Design review of an antibody Fv against a Thalassospira DUF2635 protein

The target is a DUF2635 domain-containing protein from Thalassospira, and the binder is an antibody Fv with a heavy chain (HC) and a light chain (LC).

Target sequence: MTNKVNVVPGKDGLKVRTENGARHIRPKGESVSLTSYYRRRIAAGDLKQVKDLPEETHEPDTPVAEEEVTLGSLLKTLDYSDQAQATEDGKPSLTYLSDILNRRVTRKEVDAALKEMEA

Starting binder: VH: EVQLVESGAEVKKPGSSVKVSCMASGGTTGNRGSSWVRQAPGQGLEWMGGIMRSSGTTNYAQKFQGRVTITADASTSTVYMELSSLRSEDTAVYYCARIYFLVSGNSLYKVFDVWGQGTTVTVSS VL: QSALTQPASLSGSPGQSITISCSGSSSDVGLFNYISWYQQHPGKAPKLIIYDVSRRASGVSDRLSGSKSGTTASLTISGLQAEDEADYYCSSSYGKIIAVFGGGTKLTVL

Predicted starting complex, target first:
């Protein structure tokens, strides 16, 4: 069982990414597992730890669930026989991944993610 | 909250072109992709094509291939749809919609989670 | 002639339950994995109401539910109200960009 803490952005309008990078911490705050990533965000003042969160249901930026596609979860969906999703030499397509994740994806981070999935 | 705001209504003559814009505002940065869907009076939704903003990759419905061009301007968070060689049958409301991806199990799927207000294009003499 | 077939119209009285079907060909293996539903009131843009076959979008009443069996997806509206009078579209998608919509169902509440 991981210790959870309530955090809010350090100031109004500050956008602080979640640990998996898929979204930002909600403006009204949320409960997170107190990992080294969040300890650093709190220490830097990017997040503030609070005792209680407002009793308000957070409305997401989209009408669907806030849990978004991550590099790890996306890599599990690849069809390596599809030339749009994988290169001819069997590597995940960076263009495909970058389009879906809506950010630049590098070969280095893909390689690291694939290595982590083997463990 | 993300909003998609489309350009205003247009009245066009047959044979001309129309270019409709769709600007994202009010929320998280960047559409992952955008689709264009039209609806003729009294008719259903008809997918026209889409674009992935990061790569500029496009795909068009076969019916519109050769007449439609979808482009994106990342600096303004705006997507454009241009339809050429207009005819009366192209009279419709033109919607833009944001493509949003989800993973369920080992599968990727998508929805159109945010829609513009629609742009009425009337093609008449 | 959409790959997704819906009845053109349905009607019901306040308080009834109604079900809108969305049927496709079994030859399109991916088509029915992740059906979504859109509601469109007159003069308004479509609004996503159901995704991943059965999950409700944020702010959508629990009177609306989705399911599937074989190559048929269903949207059920229980406790029918005047505000449910709208056009309803099922949809599925291919790859990164391509989508298909059903022909739509006009729901009238009498």
């Amino acid at each position: 069982m991981t210790n959870k803490v309530n955090v809010v952005p350090g100031k109004d309008g500050l956008k602080v990414r979640t640990e998996n990078g898929a979204r930002h911490i909600r403006p009204k705050g949320e409960s997170v597992s107190l990992t080294s990533y969040y300890r650093r965000r709190i220490a830097a003042g990017d997040l503030k730890q609070v005792k209680d969160l407002p009793e308000e249901t957070h409305e997401p930026d989209t009408p669907v669930a806030e849990e978004e596609v991550t590099l790890g979860s996306l890599l599990k969906t690849l069809d390596y026989s599809d030339q749009a999703q994988a290169t001819e030499d069997g590597k995940p397509s960076l263009t495909y991944l970058s389009d879906i994740l809506n950010r630049r994806v590098t070969r280095k981070e893909v390689d690291a993610a694939l290595k982590e999935m083997e463990a | 909250e993300v909003q998609l705001v489309e350009s205003g209504a247009e009245v066009k003559k047959p044979g001309s072109s129309v270019k409709v814009s769709c600007m994202a505002s009010g929320g998280t940065t960047g559409n992952r992709g955008s689709s264009w869907v039209r609806q003729a009076p009294g008719q259903g939704l008809e997918w026209m094509g889409g674009i992935m903003r990061s790569s500029g990759t496009t795909n068009y419905a076969q019916k519109f291939q050769g007449r439609v061009t979808i482009t994106a301007d990342a600096s303004t968070s705006t997507v454009y749809m241009e339809l050429s060689s207009l005819r009366s049958e192209d009279t419709a409301v033109y919607y833009c919609a944001r493509i949003y991806f989800l993973v369920s199990g080992n599968s990727l799927y998508k929805v159109f989670d945010v829609w513009g207000q629609g742009t009425t294009v009337t093609v008449s003499s | 002639q959409s790959a997704l077939t819906q009845p053109a119209s349905l009607s019901g009285s306040p308080g009834q339950s109604i079900t809108i079907s969305c049927s496709g060909s079994s030859s399109d293996v991916g088509l029915f994995n992740y059906i979504s539903w859109y509601q469109q009131h007159p003069g308004k843009a479509p609004k996503l109401i159901i995704y991943d076959v059965s999950r409700r979008a944020s702010g959508v009443s629990d009177r609306l539910s989705g399911s599937k069996s074989g190559t048929t997806a269903s949207l059920t509206i229980s406790g029918l109200q005047a505000e449910d009078e709208a056009d309803y579209y099922c949809s599925s998608s291919y790859g990164k960009i391509i989508a298909v919509f059903g022909g739509g169902t006009k729901l009238t509440v009498l």

Numbering is sequential along each chain. Binder residues carry HC or LC, and all others belong to the target. The site combines a loop around Val64 and Val69 with helical surface at Ser73, Leu74, Thr77, Tyr96, Asp99 and Ile100, bordered by Asn102.

All structures here, and all verdicts on binding, are computed rather than measured. Each variant is compared with the parent sequence, the best design up to that point.

1. With HC Ser54Tyr + HC Tyr100Arg in place, the target is predicted to be engaged better than by the starting sequence. HC Ser54 touches only Asp99, whereas the tyrosine also reaches Ser98, Arg103 and Arg104. HC Arg100 trades the old ring's contact with Val64 for a salt bridge to Glu66 and a hydrogen bond to its backbone. The binder shifts, adding hydrogen bonds from the HC Asn31 backbone to Asn102 and from HC Arg32 to the Ile100 backbone. Broader packing and charge pairing may both contribute, and both substitutions enter the parent sequence.

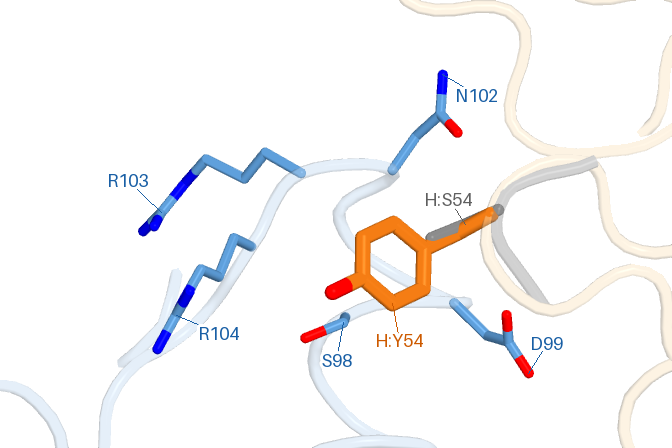
HC Ser54Tyr is shown with the old side chain in gray, the new one in orange, and target Ser98, Asp99, Asn102, Arg103 and Arg104 in blue. The close-ups each come from a single predicted structure, whose polar contacts are dashed; the text goes by what most predictions agree on, which may be fewer bonds.

2. If the binder takes on HC Leu102Tyr + LC Tyr51Thr, its engagement with the target will likely be preserved. HC Leu102 only grazes Glu66 and Val69, and the tyrosine remains just as peripheral. LC Thr51 gives up the aromatic contact with Val64, which suggests that this contact contributes little. The parent sequence stays.

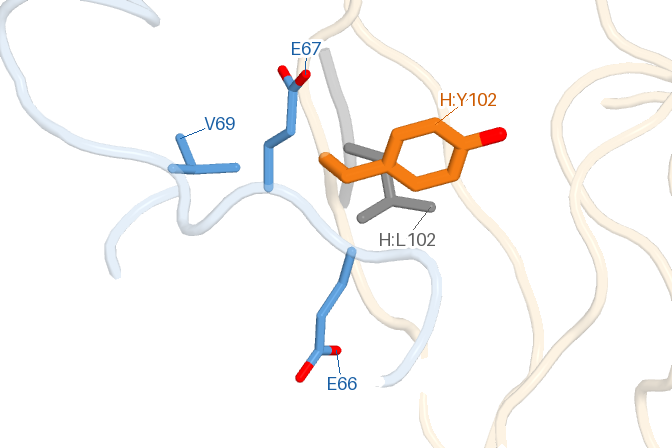
HC Leu102Tyr is shown with target Glu66, Glu67 and Val69.

3. In simulations of the complex, the HC Arg100His + HC Ser107Tyr + LC Tyr34Trp variant binds about as favorably as the parent sequence. The histidine loses the Glu66 salt bridge but lies against Val64 and Glu66 and hydrogen-bonds to the Ala65 backbone. HC Tyr107 only skims Thr77, and LC Trp34 loses the tyrosine's contact with Arg26, while a shift brings LC Ser58 onto Pro63. Gains and losses may cancel, and nothing is carried forward.

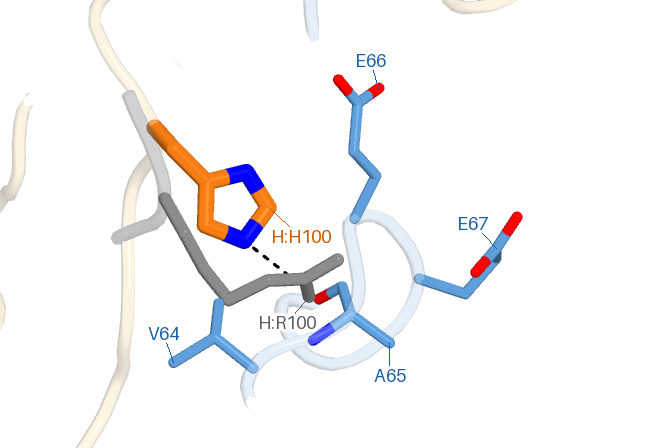
HC Arg100His is shown with target Val64, Ala65, Glu66 and Glu67.

4. With LC Val29Glu + LC Arg55Trp, the modelled complex stays about as stable as before. The tryptophan settles against Pro63 and Ala65, where the arginine has no lasting partner. LC Glu29 loses the valine's faint contact with Glu30 and Ser31, and the binder moves, breaking the bond from HC Arg32 to Ile100. The added aromatic surface brings no net benefit, and neither substitution is kept.

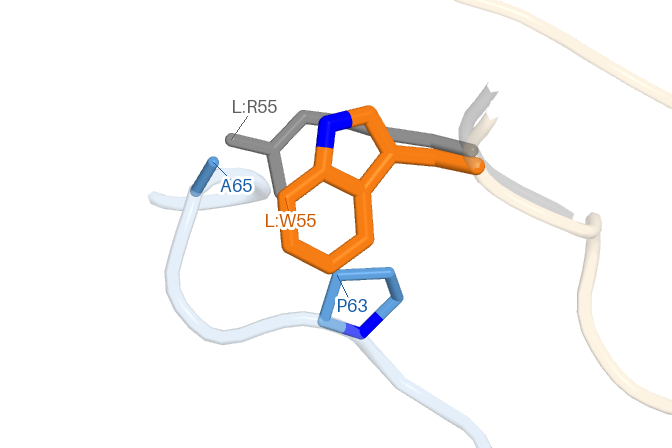
LC Arg55Trp is shown with target Pro63 and Ala65.

5. Here HC Tyr54Trp + HC Asn106Phe + LC Tyr51Glu keeps predicted binding steady. Tryptophan covers the same target residues as HC Tyr54, so there appears to be room for a larger ring. HC Phe106 rests on Lys76 and LC Ser67 meets Thr57, while LC Glu51 leaves Val64 and HC Arg32 loses its bond to Ile100. The parent sequence is retained.

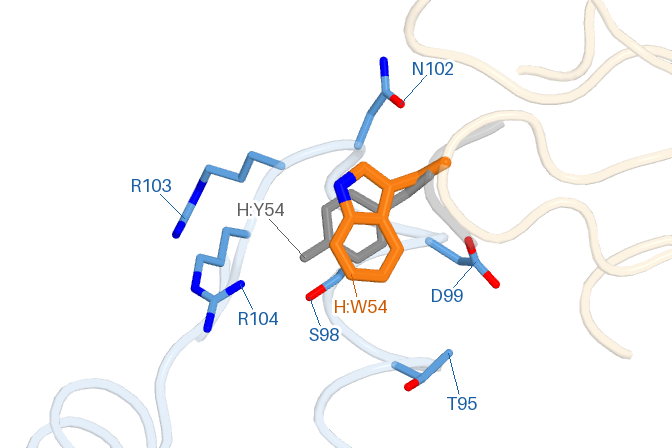
HC Tyr54Trp is shown with target Ser98, Asp99, Arg103 and Arg104.

6. With HC Phe101Asn + LC Gly30Arg + LC Asp52Ser in place, the target is expected to be engaged about as well as by the parent sequence. The asparagine keeps contact with Ile100 and adds a hydrogen bond to its backbone. Neither new LC residue holds the target. In the altered pose, HC Asn31 and HC Arg32 lose their hydrogen bonds and LC Lys96 leaves Tyr96. The new polar contact may offset these losses, but the variant is not adopted.

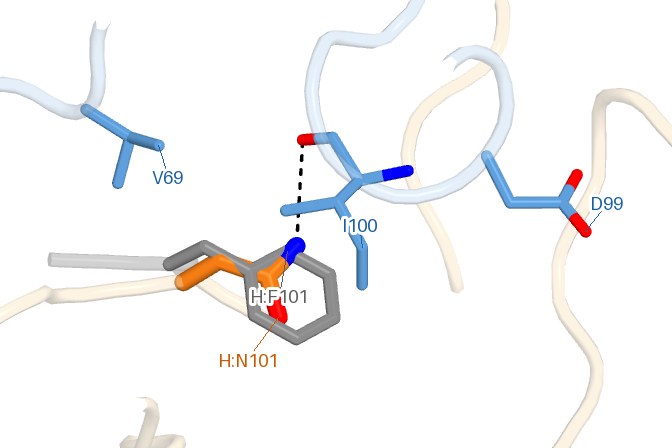
HC Phe101Asn is shown with target Val69, Asp99 and Ile100.

7. If the binder takes on HC Tyr54Phe + HC Ser55Pro + LC Ser54Asn, its engagement will likely be severely impaired. HC Ser55 hydrogen-bonds to Asp99 through both backbone and side chain. Proline has neither an amide hydrogen nor a hydroxyl and scarcely reaches that carboxylate, making it a plausible cause, though it is not tested alone. HC Phe54 exchanges Asp99 for Asn102, and LC Asn54 bonds to the backbone of Glu56 instead of Thr57. As the binder moves, HC Arg32 loses Ile100 and Asn102. New bonds from HC Gly30 to Asn102 and HC Thr57 to Asp99 do not rescue the variant, which is dropped.

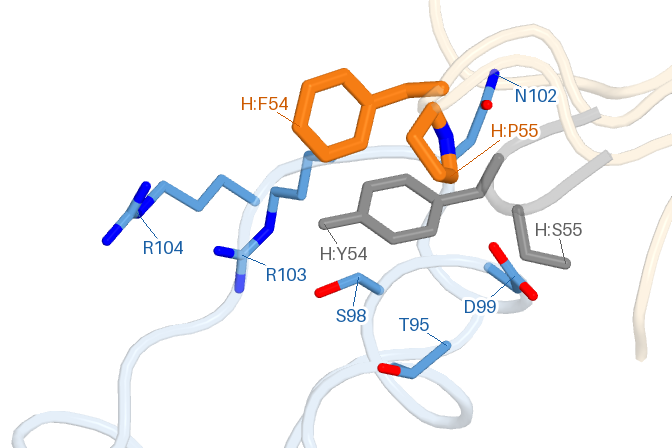
HC Tyr54Phe + HC Ser55Pro is shown with target Ser98, Asp99, Asn102, Arg103 and Arg104.

8. In simulations, the LC Asn33Asp + LC Val53Ile variant binds about as favorably as the parent sequence. The aspartate turns a simple contact with Arg26 into a salt bridge, the longer isoleucine reaches Glu56 more fully, and LC Arg55 meets Val64. These additions bring no clear gain, perhaps because they lie at the margin of the site. The parent sequence stands.

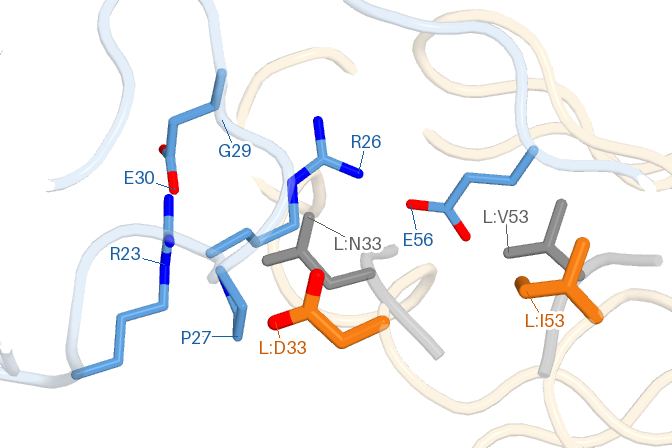
LC Asn33Asp + LC Val53Ile is shown with target Arg23, Arg26, Glu30 and Glu56.

9. With HC Ser55Arg + HC Arg100His + LC Asn33Asp, the computed complex holds together much as before. HC Arg55 replaces the serine's hydrogen bonds with a salt bridge to Asp99 and also touches Thr95. The pose adjusts so that HC Thr57 bonds to Asp99 and the HC Tyr54 backbone to Asn102. HC His100 loses Glu66, and LC Asp33 this time misses Arg26. The serine thus seems replaceable by another polar partner for Asp99. None of these substitutions is kept.

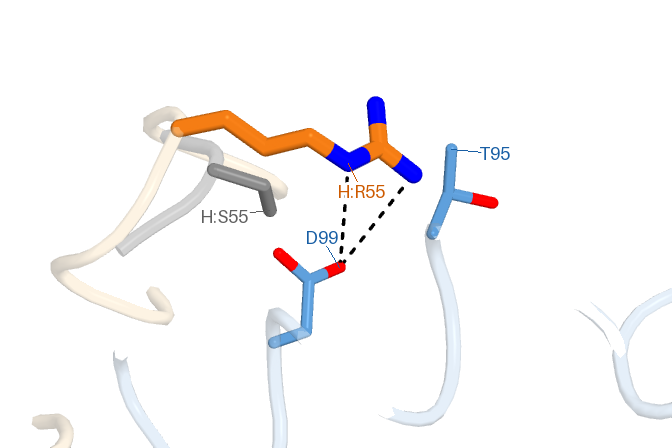
HC Ser55Arg is shown with target Thr95 and Asp99.

10. Here HC Arg32Val + LC Val29Gln leaves predicted binding about level. Valine cannot make the arginine's hydrogen bond to the Ile100 backbone, but it stays against Asn102 as the binder shifts. LC Gln29 finds no stable partner. That hydrogen bond therefore looks dispensable. The parent sequence is unchanged.

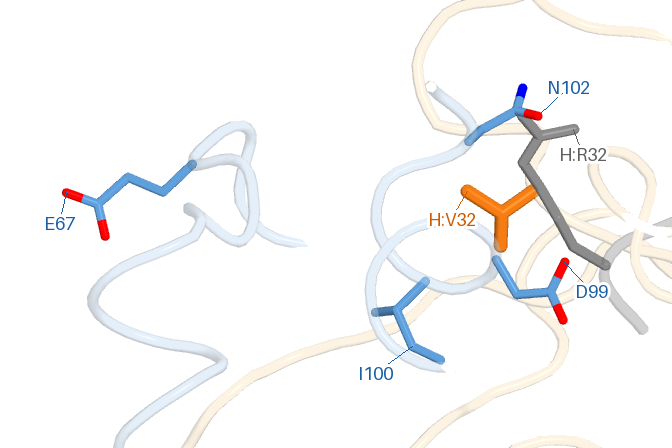
HC Arg32Val is shown with target Glu67, Asp99, Ile100 and Asn102.

11. With LC Gly30Arg + LC Asn33Asp + LC Ser54Thr in place, modelled engagement of the target roughly matches that of the parent sequence. None of the new residues makes a lasting contact, so the LC Asn33 contact with Arg26 and the LC Ser54 bond to the Thr57 backbone disappear. LC Lys96 also leaves Tyr96 as the pose changes. These contacts apparently bear little load. The variant is set aside.

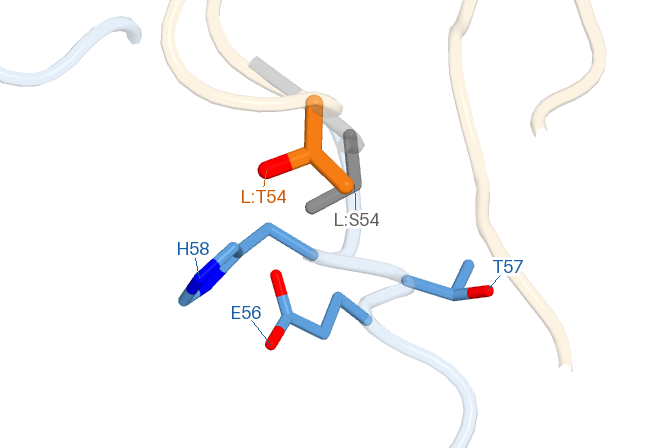
LC Ser54Thr is shown with target Glu56, Thr57 and His58.

12. If the binder takes on HC Tyr54Lys + HC Leu108Phe, its engagement is predicted to be greatly impaired. The lysine touches Asn102 and Arg103 but gives up Ser98, Asp99 and Arg104, and its charge may be unwelcome beside the target's arginines. HC Phe108 meets Leu74, Thr77 and Ile100 just as leucine does, though its bulk may displace the binder. The pose does move, separating LC Lys96 from Ile100 and breaking the HC Asn31 bond to Asn102. Either substitution could be responsible, and both are discarded.

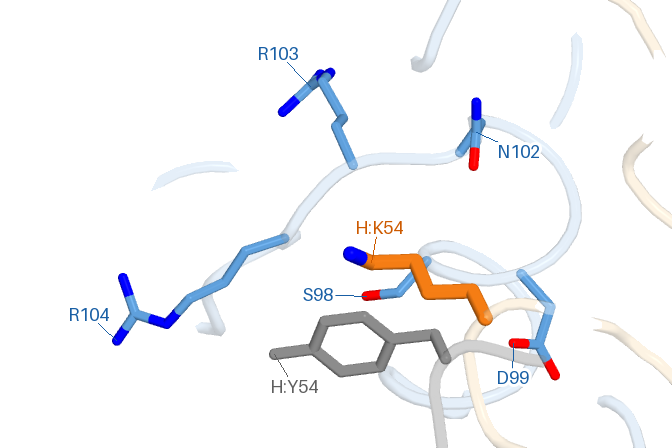
HC Tyr54Lys is shown with target Ser98, Asp99, Asn102, Arg103 and Arg104.

13. In simulations, the LC Val29Thr + LC Asn33Asp variant binds about as well as the parent sequence. The threonine loses glancing contacts with Glu30 and Ser31, and the aspartate again fails to hold Arg26, so the salt bridge of variant 8 looks unreliable. HC Tyr54 takes over from HC Arg32 against Asn102. The parent sequence remains.

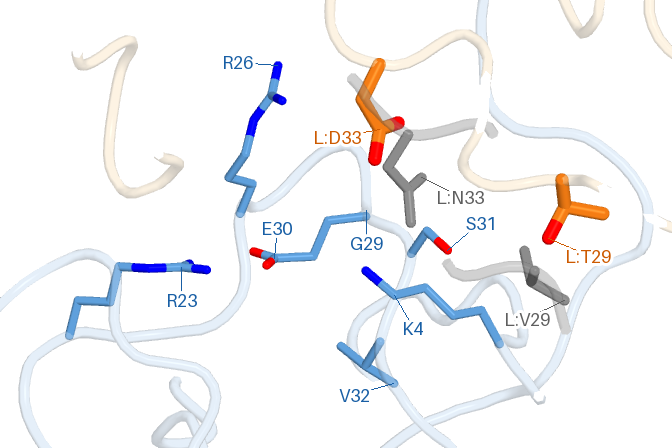
LC Val29Thr + LC Asn33Asp is shown with target Arg23, Arg26, Glu30 and Ser31.

14. With HC Gly30Glu + HC Arg100Asn, the complex is expected to remain about as strong as before. HC Glu30 loses the glycine's slight contact with Asn102, and the short, neutral HC Asn100 only brushes Glu66. The binder resettles with HC Leu102 against Glu66, while HC Asn31 loses its bond to Asn102, HC Tyr54 leaves Asp99 and HC Leu108 leaves Ile100. The contacts do not explain why so much loss is tolerated. Neither substitution is adopted.

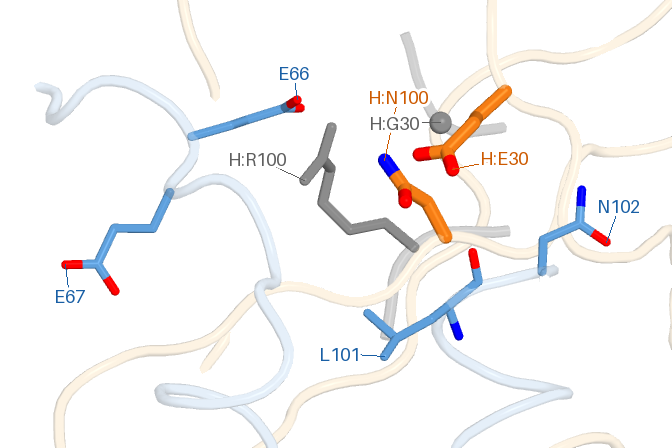
HC Gly30Glu + HC Arg100Asn is shown with target Glu66, Glu67, Leu101 and Asn102.

15. Here HC Phe101Leu + HC Ser107Arg sharply lowers predicted binding. Local contacts explain little, since the leucine still meets Ile100 and the arginine, like the serine, hardly reaches Thr77. The cost may come from a change of pose that takes HC Val103 off Thr77 and LC Lys96 off Ile100 and breaks the HC Asn31 bond to Asn102. HC Tyr54 gains contact with Asn102 and a bond to the Arg104 backbone, and HC Leu102 meets Glu66, evidently without compensating. The parent sequence is kept.

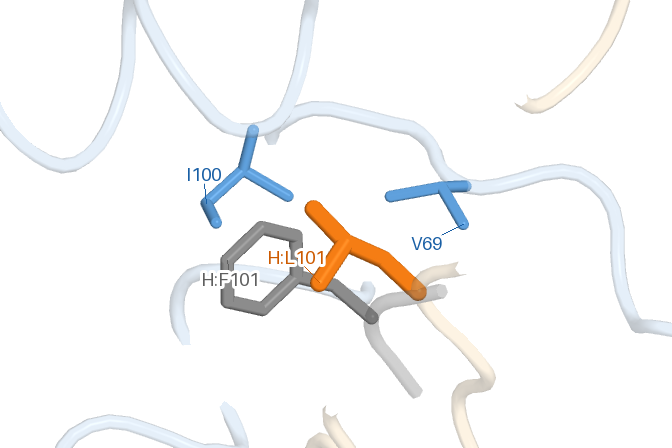
HC Phe101Leu is shown with target Val69 and Ile100.

16. With HC Arg32Pro + HC Tyr54Ile + HC Val103Ile in place, the target is predicted to be engaged better than by the parent sequence. Proline keeps the Asn102 contact without the Ile100 bond and may stiffen its loop. HC Ile54 sits on Ser98 and Asn102, releasing Asp99, Arg103 and Arg104. HC Ile103 brings a slightly larger nonpolar group to the same Val69, Ser73 and Thr77 patch and may fill it more closely. In the new pose HC Arg53 hydrogen-bonds to Asn102 in place of HC Asn31, and HC Leu108 leaves Thr77. The credit cannot be divided, and all three substitutions enter the parent sequence.

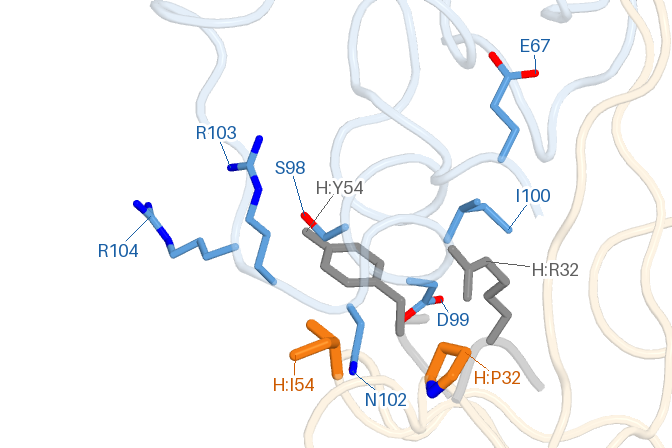
HC Arg32Pro + HC Tyr54Ile is shown with target Ser98, Asp99, Ile100, Asn102, Arg103 and Arg104.

17. If the binder takes on HC Pro32Leu + HC Phe101Tyr + LC Asp28Thr, its engagement will likely be impaired relative to the new parent sequence. HC Leu32 still touches Asn102, HC Tyr101 still touches Ile100, and LC position 28 has no lasting contact either way. The pose shifts, but the contacts reveal no cause. Lost loop rigidity or a hydroxyl beside nonpolar Ile100 could contribute. The variant is rejected.

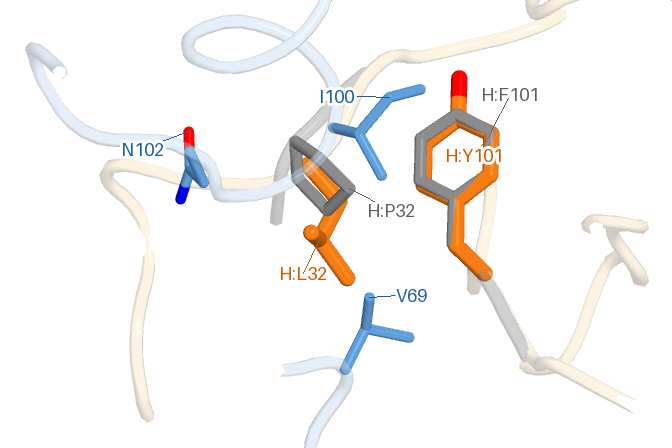
HC Pro32Leu + HC Phe101Tyr is shown with target Val69, Ile100 and Asn102.

The best design is variant 16, which differs from the start by HC Arg32Pro + HC Ser54Ile + HC Tyr100Arg + HC Val103Ile. It is predicted to bind far better than the starting binder, and its interface is modelled with confidence.

Final binder: VH: EVQLVESGAEVKKPGSSVKVSCMASGGTTGNPGSSWVRQAPGQGLEWMGGIMRISGTTNYAQKFQGRVTITADASTSTVYMELSSLRSEDTAVYYCARIRFLISGNSLYKVFDVWGQGTTVTVSS VL: QSALTQPASLSGSPGQSITISCSGSSSDVGLFNYISWYQQHPGKAPKLIIYDVSRRASGVSDRLSGSKSGTTASLTISGLQAEDEADYYCSSSYGKIIAVFGGGTKLTVL

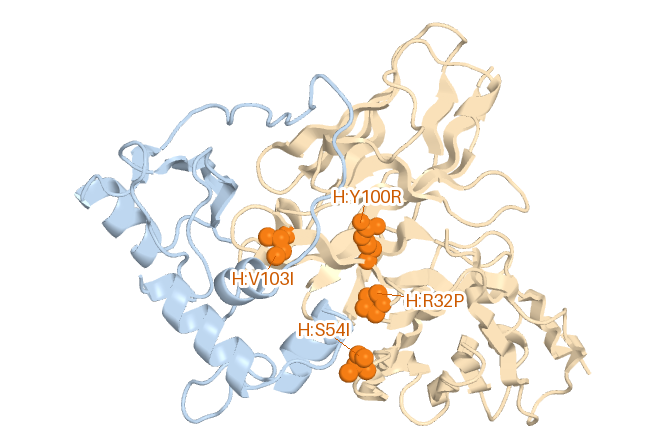
The whole final complex is shown with the target in pale blue, the binder in pale orange and the side chains that differ from the start as orange spheres.

The predictions favor an interface carried mainly by the heavy chain and centered on target Asp99, Ile100 and Asn102, although every variant combines substitutions, so preferences at single positions are inferences. Asp99 is best served by hydrogen-bond donors and positive charge, here HC Ser55 and LC Lys96, with HC Met52 alongside. Asn102 takes hydrogen bonds from HC Arg53 and compact packing from HC Pro32. HC position 54 appears to suit a sizeable uncharged side chain, with isoleucine in the best design and tyrosine or tryptophan also accommodated.

The surface formed by Val69, Ser73, Leu74, Thr77 and Ile100 favors nonpolar cover from HC Phe101, HC Ile103 and HC Leu108, though asparagine with a bond to the target backbone is tolerated at HC position 101. HC Arg100 complements Glu66, but the histidine and asparagine variants suggest that its salt bridge is optional. Peripheral LC substitutions offer no predicted gain. The substitutions to avoid, on the evidence of combinations with lower predicted binding, are chiefly proline at HC position 55, lysine at HC position 54, phenylalanine at HC position 108, leucine at HC position 101 and arginine at HC position 107, with milder caution for HC Tyr101 and HC Leu32.